A binder for this phage protein, from an unclassified Caudoviricetes virus, faces a largely helical site where aromatic and aliphatic side chains lie among arginines and a few acidic residues. The chemical problem is to cover the nonpolar surface without stranding the charges around it. The binder is a nanobody, numbered sequentially along its chain rather than by an antibody scheme. All structures, and all judgments of whether binding rises, falls or holds, are computed rather than measured.

Target sequence: MSARSKRIAQANREWAASLDELDRELFVAYNAPRLAQLHRAARRGDGDALHQARRLQSRLDACRKVSKQGLRNKY

Starting nanobody, which is the initial running best: QVQLQESGGGLVQAGGSLRLSCAASGRALIIEKAGWYRQAPGKERELVATISFDGDTDYADSVRGRFTIARDNAKNTVYLQMNSLNPEDTAVYYCNAGATDFTSPDGEDYWGQGTQVTVSS

Backbone model:
Amino acid sequence: MSARSKRIAQANREWAASLDELDRELFVAYNAPRLAQLHRAARRGDGDALHQARRLQSRLDACRKVSKQGLRNKY
Amino acid sequence: QVQLQESGGGLVQAGGSLRLSCAASGRALIIEKAGWYRQAPGKERELVATISFDGDTDYADSVRGRFTIARDNAKNTVYLQMNSLNPEDTAVYYCNAGATDFTSPDGEDYWGQGTQVTVSS
Repeated sequence: MSARSKRIAQANREWAASLDELDRELFVAYNAPRLAQLHRAARRGDGDALHQARRLQSRLDACRKVSKQGLRNKY
Repeated sequence: QVQLQESGGGLVQAGGSLRLSCAASGRALIIEKAGWYRQAPGKERELVATISFDGDTDYADSVRGRFTIARDNAKNTVYLQMNSLNPEDTAVYYCNAGATDFTSPDGEDYWGQGTQVTVSS
């Protein structure tokens, strides 16, 4: 994993951790369907959409990971 | 909606320092790319510095080495540390950010109202 990729992953984890659990759940529920839209645009050659899809995927993953960790830590 | 609030401007002697802050408010806020612009009277607004989500920075030649842009993603705040100020740095400084909240997947471009920086000789 490149140095830039590591910085991006760390920034996403810090951001996701700053949210409460409801906001993480809402972020995932609201934005997961939009990933499919971005992938469709990227398949049509929209390079911005591909970049956005990768960023959104990383943020969704960070939210899911933080929520999973929080569930384990509760009770 | 996202709102940007600048602070930290003021009057300072040449050679001095100031630290500008730009606090972004919003729910589940993501600041993609942020920057500082400035506009002196009678001049066009010019880019001063930018910072990406992952921390990559860029600077105008006139401020490189003297100004430092930084961000705190947990606080949704962007900073501009300004050292070795000279009278030519006198301007209104504006915070700019491309940002989203969880209800807006496409993001929007936002501007603060500006903060005055005055450098006296």

Every substitution is in the binder, and each step is made on the running best.

## Step 1

The pair p.Arg27Tyr and p.Glu32Lys, both in the CDR1 loop, ranks worse than the start. One substitution removes a positive charge and the other reverses a negative one. Neither this variant nor the start is placed reliably on the target, so no contact explains the decline.

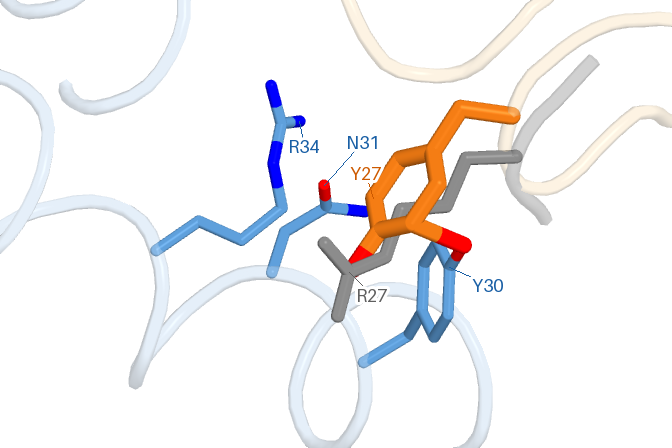
The p.Arg27Tyr site near target Tyr30, Asn31 and Arg34, with the old binder overlaid on the new pose, the old side chain gray, the new one orange and target residues blue. Here and below, any dashes link polar atoms that lie close in one sampled model; the text goes by what most predictions agree on, which may be fewer bonds.

## Step 2

Combining p.Leu29Met in CDR1 with p.Phe53Val in CDR2 is disfavored by the calculation. Methionine is more flexible than leucine, and valine offers much less surface than phenylalanine, but the binding geometry remains too uncertain to blame either.

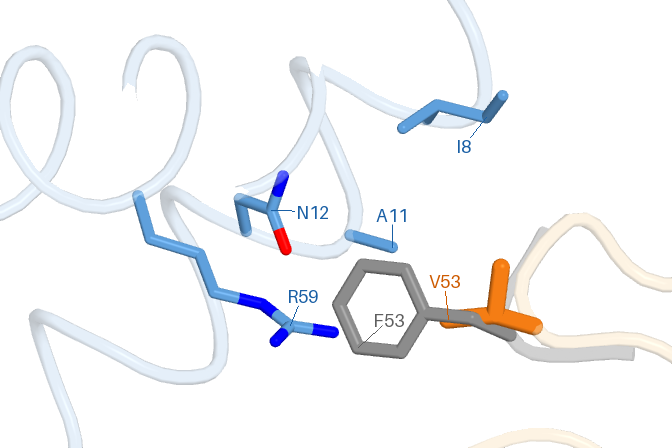
The p.Phe53Val substitution beside target Ile8, Ala11, Asn12 and Arg59.

## Step 3

With p.Ala28Leu and p.Ala34Ser, the ranking is about the same, and the start is retained. Adding nonpolar bulk and a hydroxyl to CDR1 yields no dependable placement.

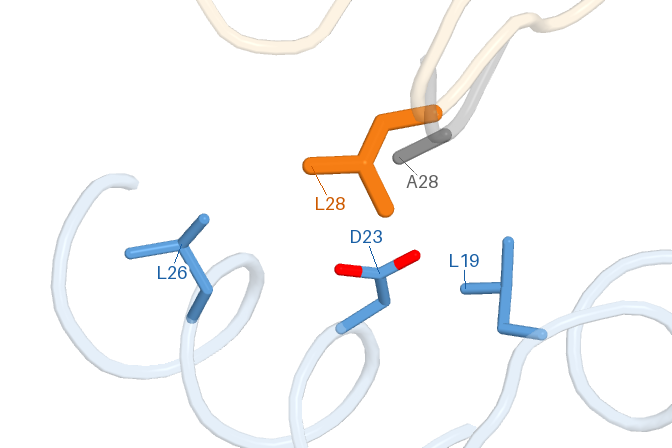
Target Leu19, Asp23 and Leu26 around p.Ala28Leu.

## Step 4

The substitutions p.Ala28Gly in CDR1 and p.Phe102Val in CDR3 leave the ranking essentially level, and neither is kept. Both shrink a side chain, but without a defined interface this says little about what either position needs.

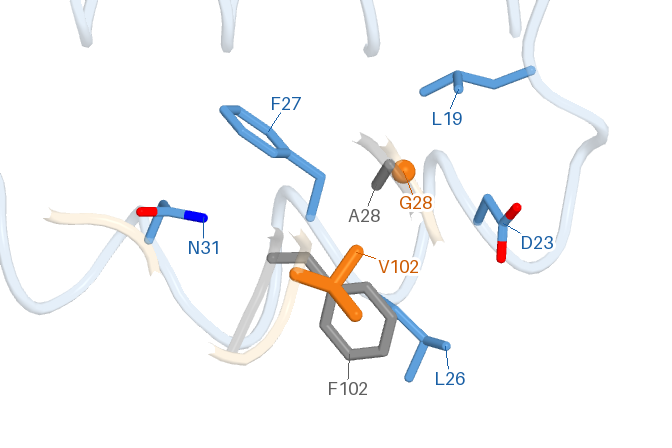
The p.Phe102Val and p.Ala28Gly sites with target Leu19, Asp23, Leu26, Phe27 and Asn31.

## Step 5

The calculation is largely indifferent to p.Phe102Gly with p.Thr103Leu. This CDR3 pair removes a ring and puts an aliphatic side chain next door. The orientation on the target stays unresolved, and the start remains the running best.

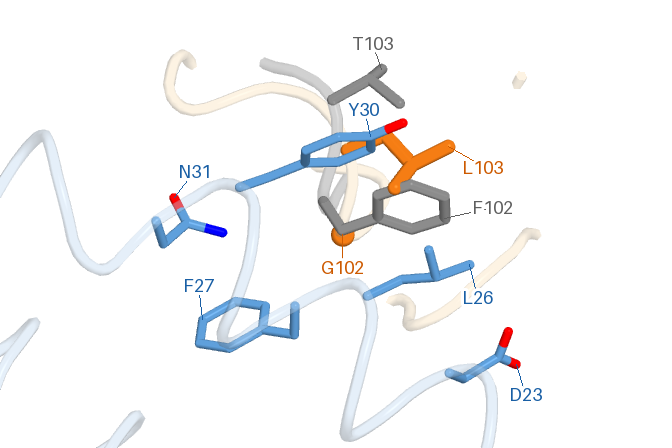
The p.Phe102Gly and p.Thr103Leu sites with target Asp23, Leu26, Phe27, Tyr30 and Asn31.

## Step 6

Introducing p.Arg27Lys and p.Ile30Lys into CDR1 gives a design that ranks worse. Extra positive charge may suit an arginine-rich target poorly, though there are no trustworthy contacts to test that inference.

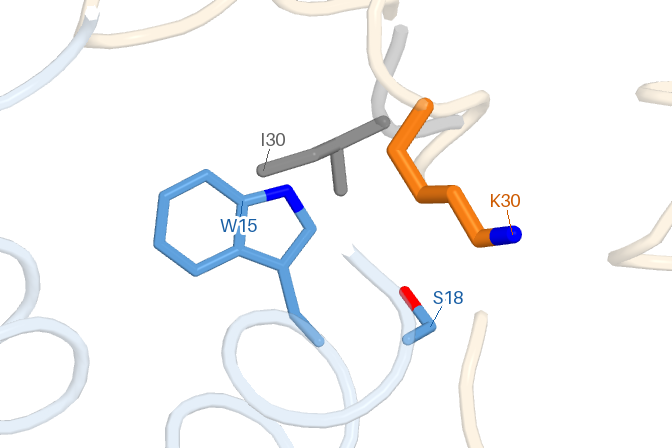
The p.Ile30Lys site near target Trp15 and Ser18, with the old binder overlaid on the new pose.

## Step 7

Together, p.Phe53Arg in CDR2 and p.Phe102Trp in CDR3 are disfavored. One phenyl ring gives way to a cation and the other to a larger indole. The model again settles on no clear arrangement, leaving the cause open.

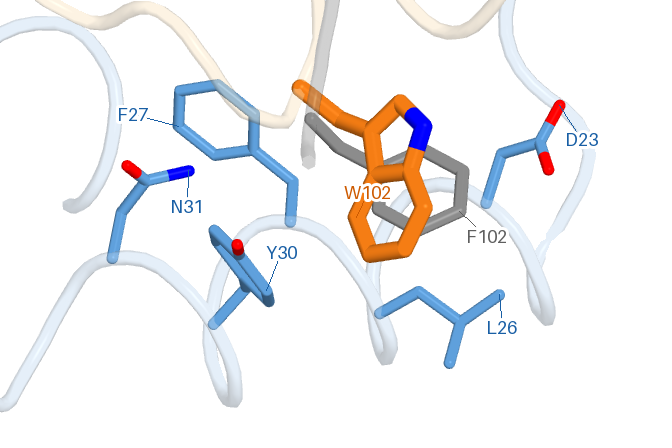
The p.Phe102Trp substitution among target Asp23, Leu26, Phe27, Tyr30 and Asn31.

## Step 8

A design carrying p.Arg27Lys and p.Phe102Glu also ranks worse, so the start still stands. The variant keeps a positive charge in CDR1 and replaces a CDR3 ring with an acid, but offers no credible interface to interpret.

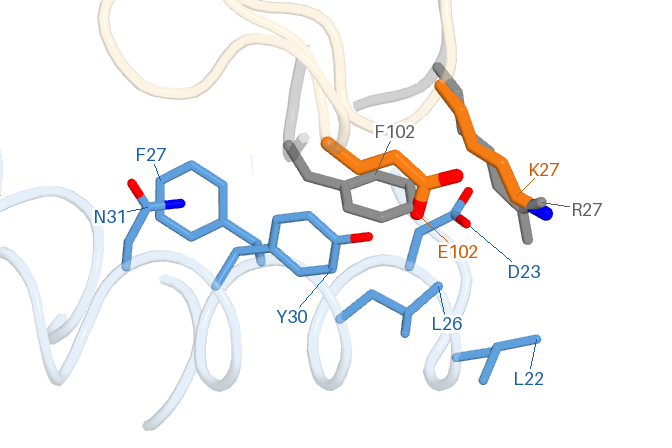
The p.Phe102Glu and p.Arg27Lys sites with target Leu22, Asp23, Leu26, Phe27, Tyr30 and Asn31.

## Step 9

The pair p.Leu29Phe in CDR1 and p.Thr103Phe in CDR3 is favored by the calculation and becomes the running best. A well-defined complex now appears. Binder Phe103 rests against target Leu26 and Tyr30, nonpolar partners that suit a ring better than a small, polar threonine. Binder Phe29 hydrogen-bonds to target Trp15 through its backbone, which does not reveal a role for its ring. The two arrive together, so neither takes sole credit.

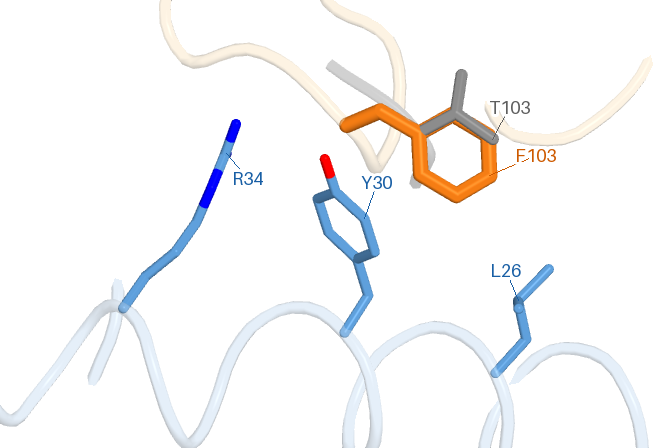
The p.Thr103Phe substitution beside target Leu26, Tyr30 and Arg34.

## Step 10

In CDR3, p.Phe102Leu with p.Ser104Thr ranks worse. Binder Phe102 lies against target Trp15, Leu19, Asp23 and Phe27, and its backbone hydrogen-bonds to Asn31. Leucine touches only Leu26 and Phe27 and lacks that bond, while position 104 makes no lasting contact in either form.

The wider interface shifts too. Binder Asp106 gains a salt bridge to target Arg34, but binder Asp54, Asn73 and Phe103 lose packing on target Arg7, Glu14 and Leu26, respectively. The smaller leucine plausibly fails to hold the loop in the same seat.

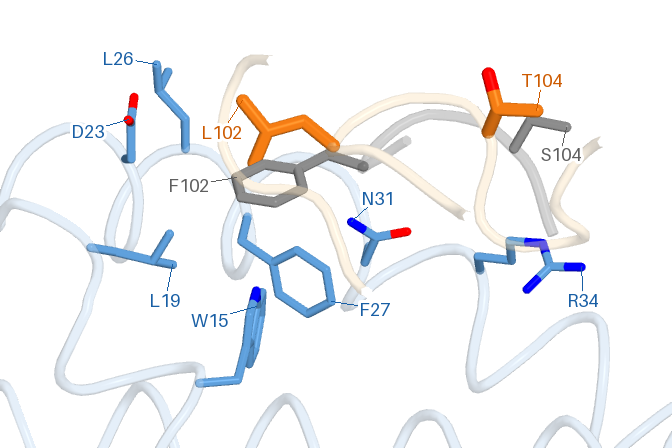
The p.Phe102Leu and p.Ser104Thr sites with target Trp15, Leu19, Asp23, Leu26, Phe27, Asn31 and Arg34.

## Step 11

The calculation disfavors p.Arg27His in CDR1 combined with p.Pro105Arg in CDR3. Binder Arg27 forms a salt bridge with target Asp23, which the shorter, mostly neutral histidine only grazes. Binder Pro105 brushes target Arg34 and Gln52, whereas arginine there finds no stable partner. Binder Phe102 also slips off target Trp15 and Leu19. The lost ion pair and looser packing may both contribute.

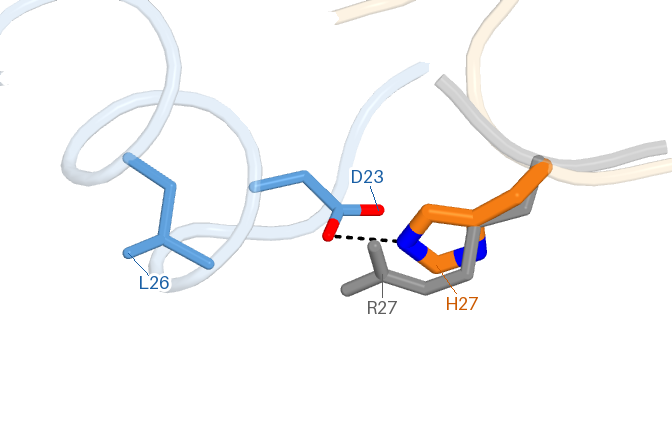
Target Asp23 and Leu26 beside p.Arg27His.

## Step 12

With p.Asp54Glu in CDR2 and p.Gly107Glu in CDR3, the design ranks better, and both are carried forward. Binder Asp54 forms salt bridges with target Arg4 and Arg7. The longer glutamate keeps the Arg4 bridge and the packing on Arg7 and Ile8, but gives up the Arg7 bridge. Position 107 has no persistent contact before or after. These contacts do not explain the gain, although added negative charge may complement the basic target.

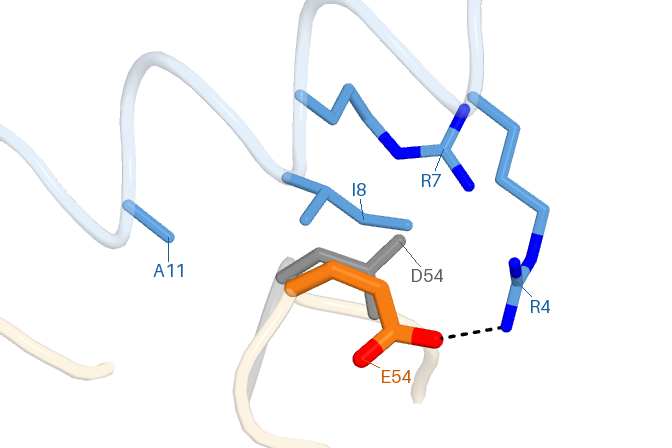
The p.Asp54Glu substitution with target Arg4, Arg7, Ile8 and Ala11.

## Step 13

The CDR1 pair p.Arg27His and p.Ile30Phe ranks far worse. In the running best, binder Arg27 pairs with target Asp23, and binder Ile30 fits against target Trp15 and Arg59. The variant can no longer be positioned reliably. A ring may crowd the isoleucine's space while histidine forfeits the salt bridge, but the effects cannot be separated.

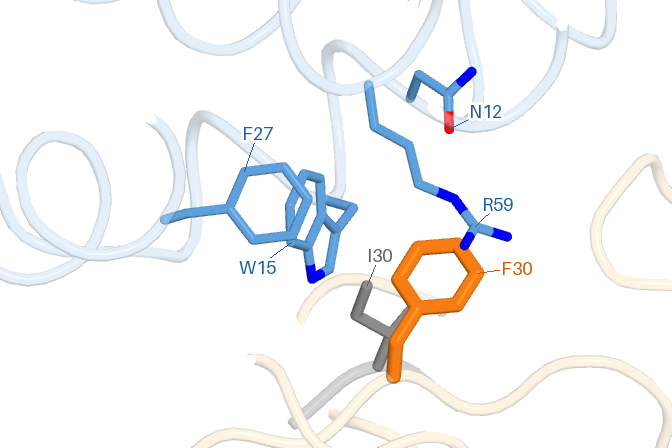
The p.Ile30Phe substitution among target Asn12, Trp15, Phe27 and Arg59.

## Step 14

Applying p.Phe29Leu and p.Phe103Thr, which restores the starting residues, is disfavored by the calculation. Binder Leu29 preserves the backbone hydrogen bond to target Trp15, but Thr103 loses the ring's hold on target Leu26 and Tyr30. Binder Arg27, Ile30 and Phe53 pick up new packing, while framework Asn73 parts from target Ala11, Glu14 and Trp15. The contacts suggest that position 103 matters more directly, though this is not isolated. Both phenylalanines stay.

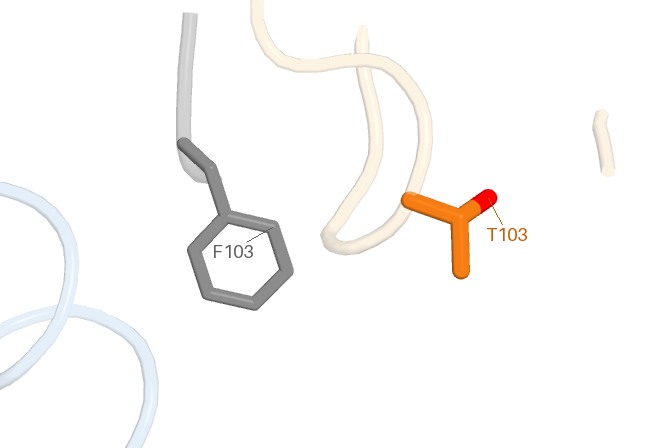
The p.Phe103Thr site, with the old binder overlaid on the new pose and no target residue near enough to draw.

## Step 15

Adding p.Ala28Phe in CDR1 and p.Ala99Val in CDR3 produces a design that ranks better and takes over as the running best. Binder Ala28 has no regular partner, whereas phenylalanine reaches target Asp23 and Leu26. Binder Arg27 gains packing on Asp23, and binder Phe103 relinquishes Leu26. Position 99 does not engage the target steadily as alanine or valine.

The added ring surface is the likelier source of the gain, although valine could act indirectly. Leucine at position 28 brought no evident benefit in step 3, but that design had no settled interface.

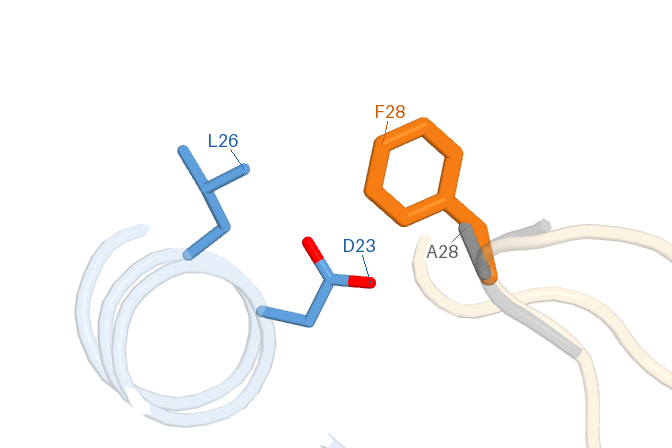
The p.Ala28Phe substitution beside target Asp23 and Leu26.

## Step 16

The combination of p.Phe53Val in CDR2 and p.Phe102Tyr in CDR3 is strongly disfavored. Binder Phe53 covers target Ala11, Asn12 and Trp15, while binder Phe102 meets Trp15, Leu19, Asp23 and Phe27. After substitution, no dependable complex remains. Valine may leave a gap, and tyrosine may push a hydroxyl into a snug, largely nonpolar space. Either could be responsible.

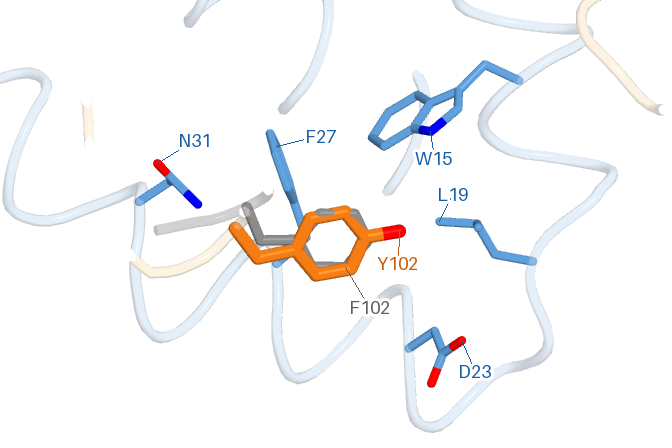
The p.Phe102Tyr substitution among target Trp15, Leu19, Asp23, Phe27 and Asn31.

## The final design

The best design overall comes from step 15. It carries p.Ala28Phe, p.Leu29Phe, p.Asp54Glu, p.Ala99Val, p.Thr103Phe and p.Gly107Glu, ranks far better than the start, and has a confidently predicted interface.

Final sequence: QVQLQESGGGLVQAGGSLRLSCAASGRFFIIEKAGWYRQAPGKERELVATISFEGDTDYADSVRGRFTIARDNAKNTVYLQMNSLNPEDTAVYYCNAGVTDFFSPDEEDYWGQGTQVTVSS

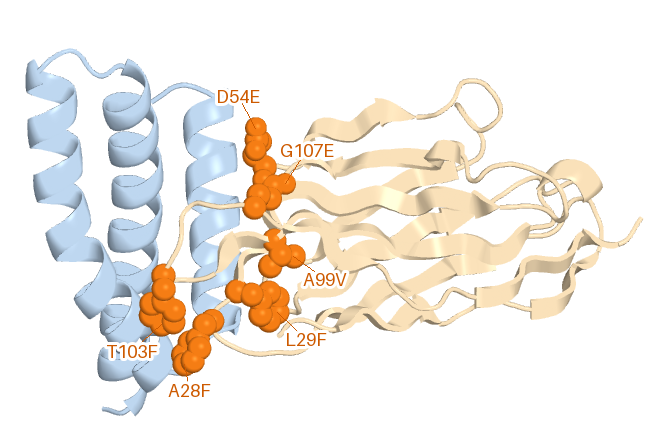
The whole final complex, with the target pale blue, the binder pale orange and side chains that differ from the start as orange spheres.

## What the target wants

The predictions favor nonpolar cover around target Trp15, supplied by binder Phe53, Phe102 and the branched Ile30. Binder Phe28 and Phe103 extend that cover to target Leu26 and Tyr30, respectively. Phenylalanine is also retained at binder position 29, though its modelled contact uses the backbone.

Around this core, they favor matched charges. Binder Arg27 pairs with target Asp23, binder Glu32 with target Arg55 and Arg59, binder Glu54 with target Arg4, and binder Asp56 with target Arg4 and Arg7. Framework Asn73 and Asn76 add hydrogen bonds to the target's Ala11 backbone and Ser18, respectively.

The calculations argue against replacing binder Arg27, even with lysine, and against exchanging Ile30 or Phe53 for the residues tried. Once the interface is defined, designs with leucine or tyrosine in place of Phe102 also rank worse. Every design that introduces lysine or arginine is disfavored, so new positive charge appears best avoided. Because all substitutions come in pairs, these preferences at individual positions remain inferences.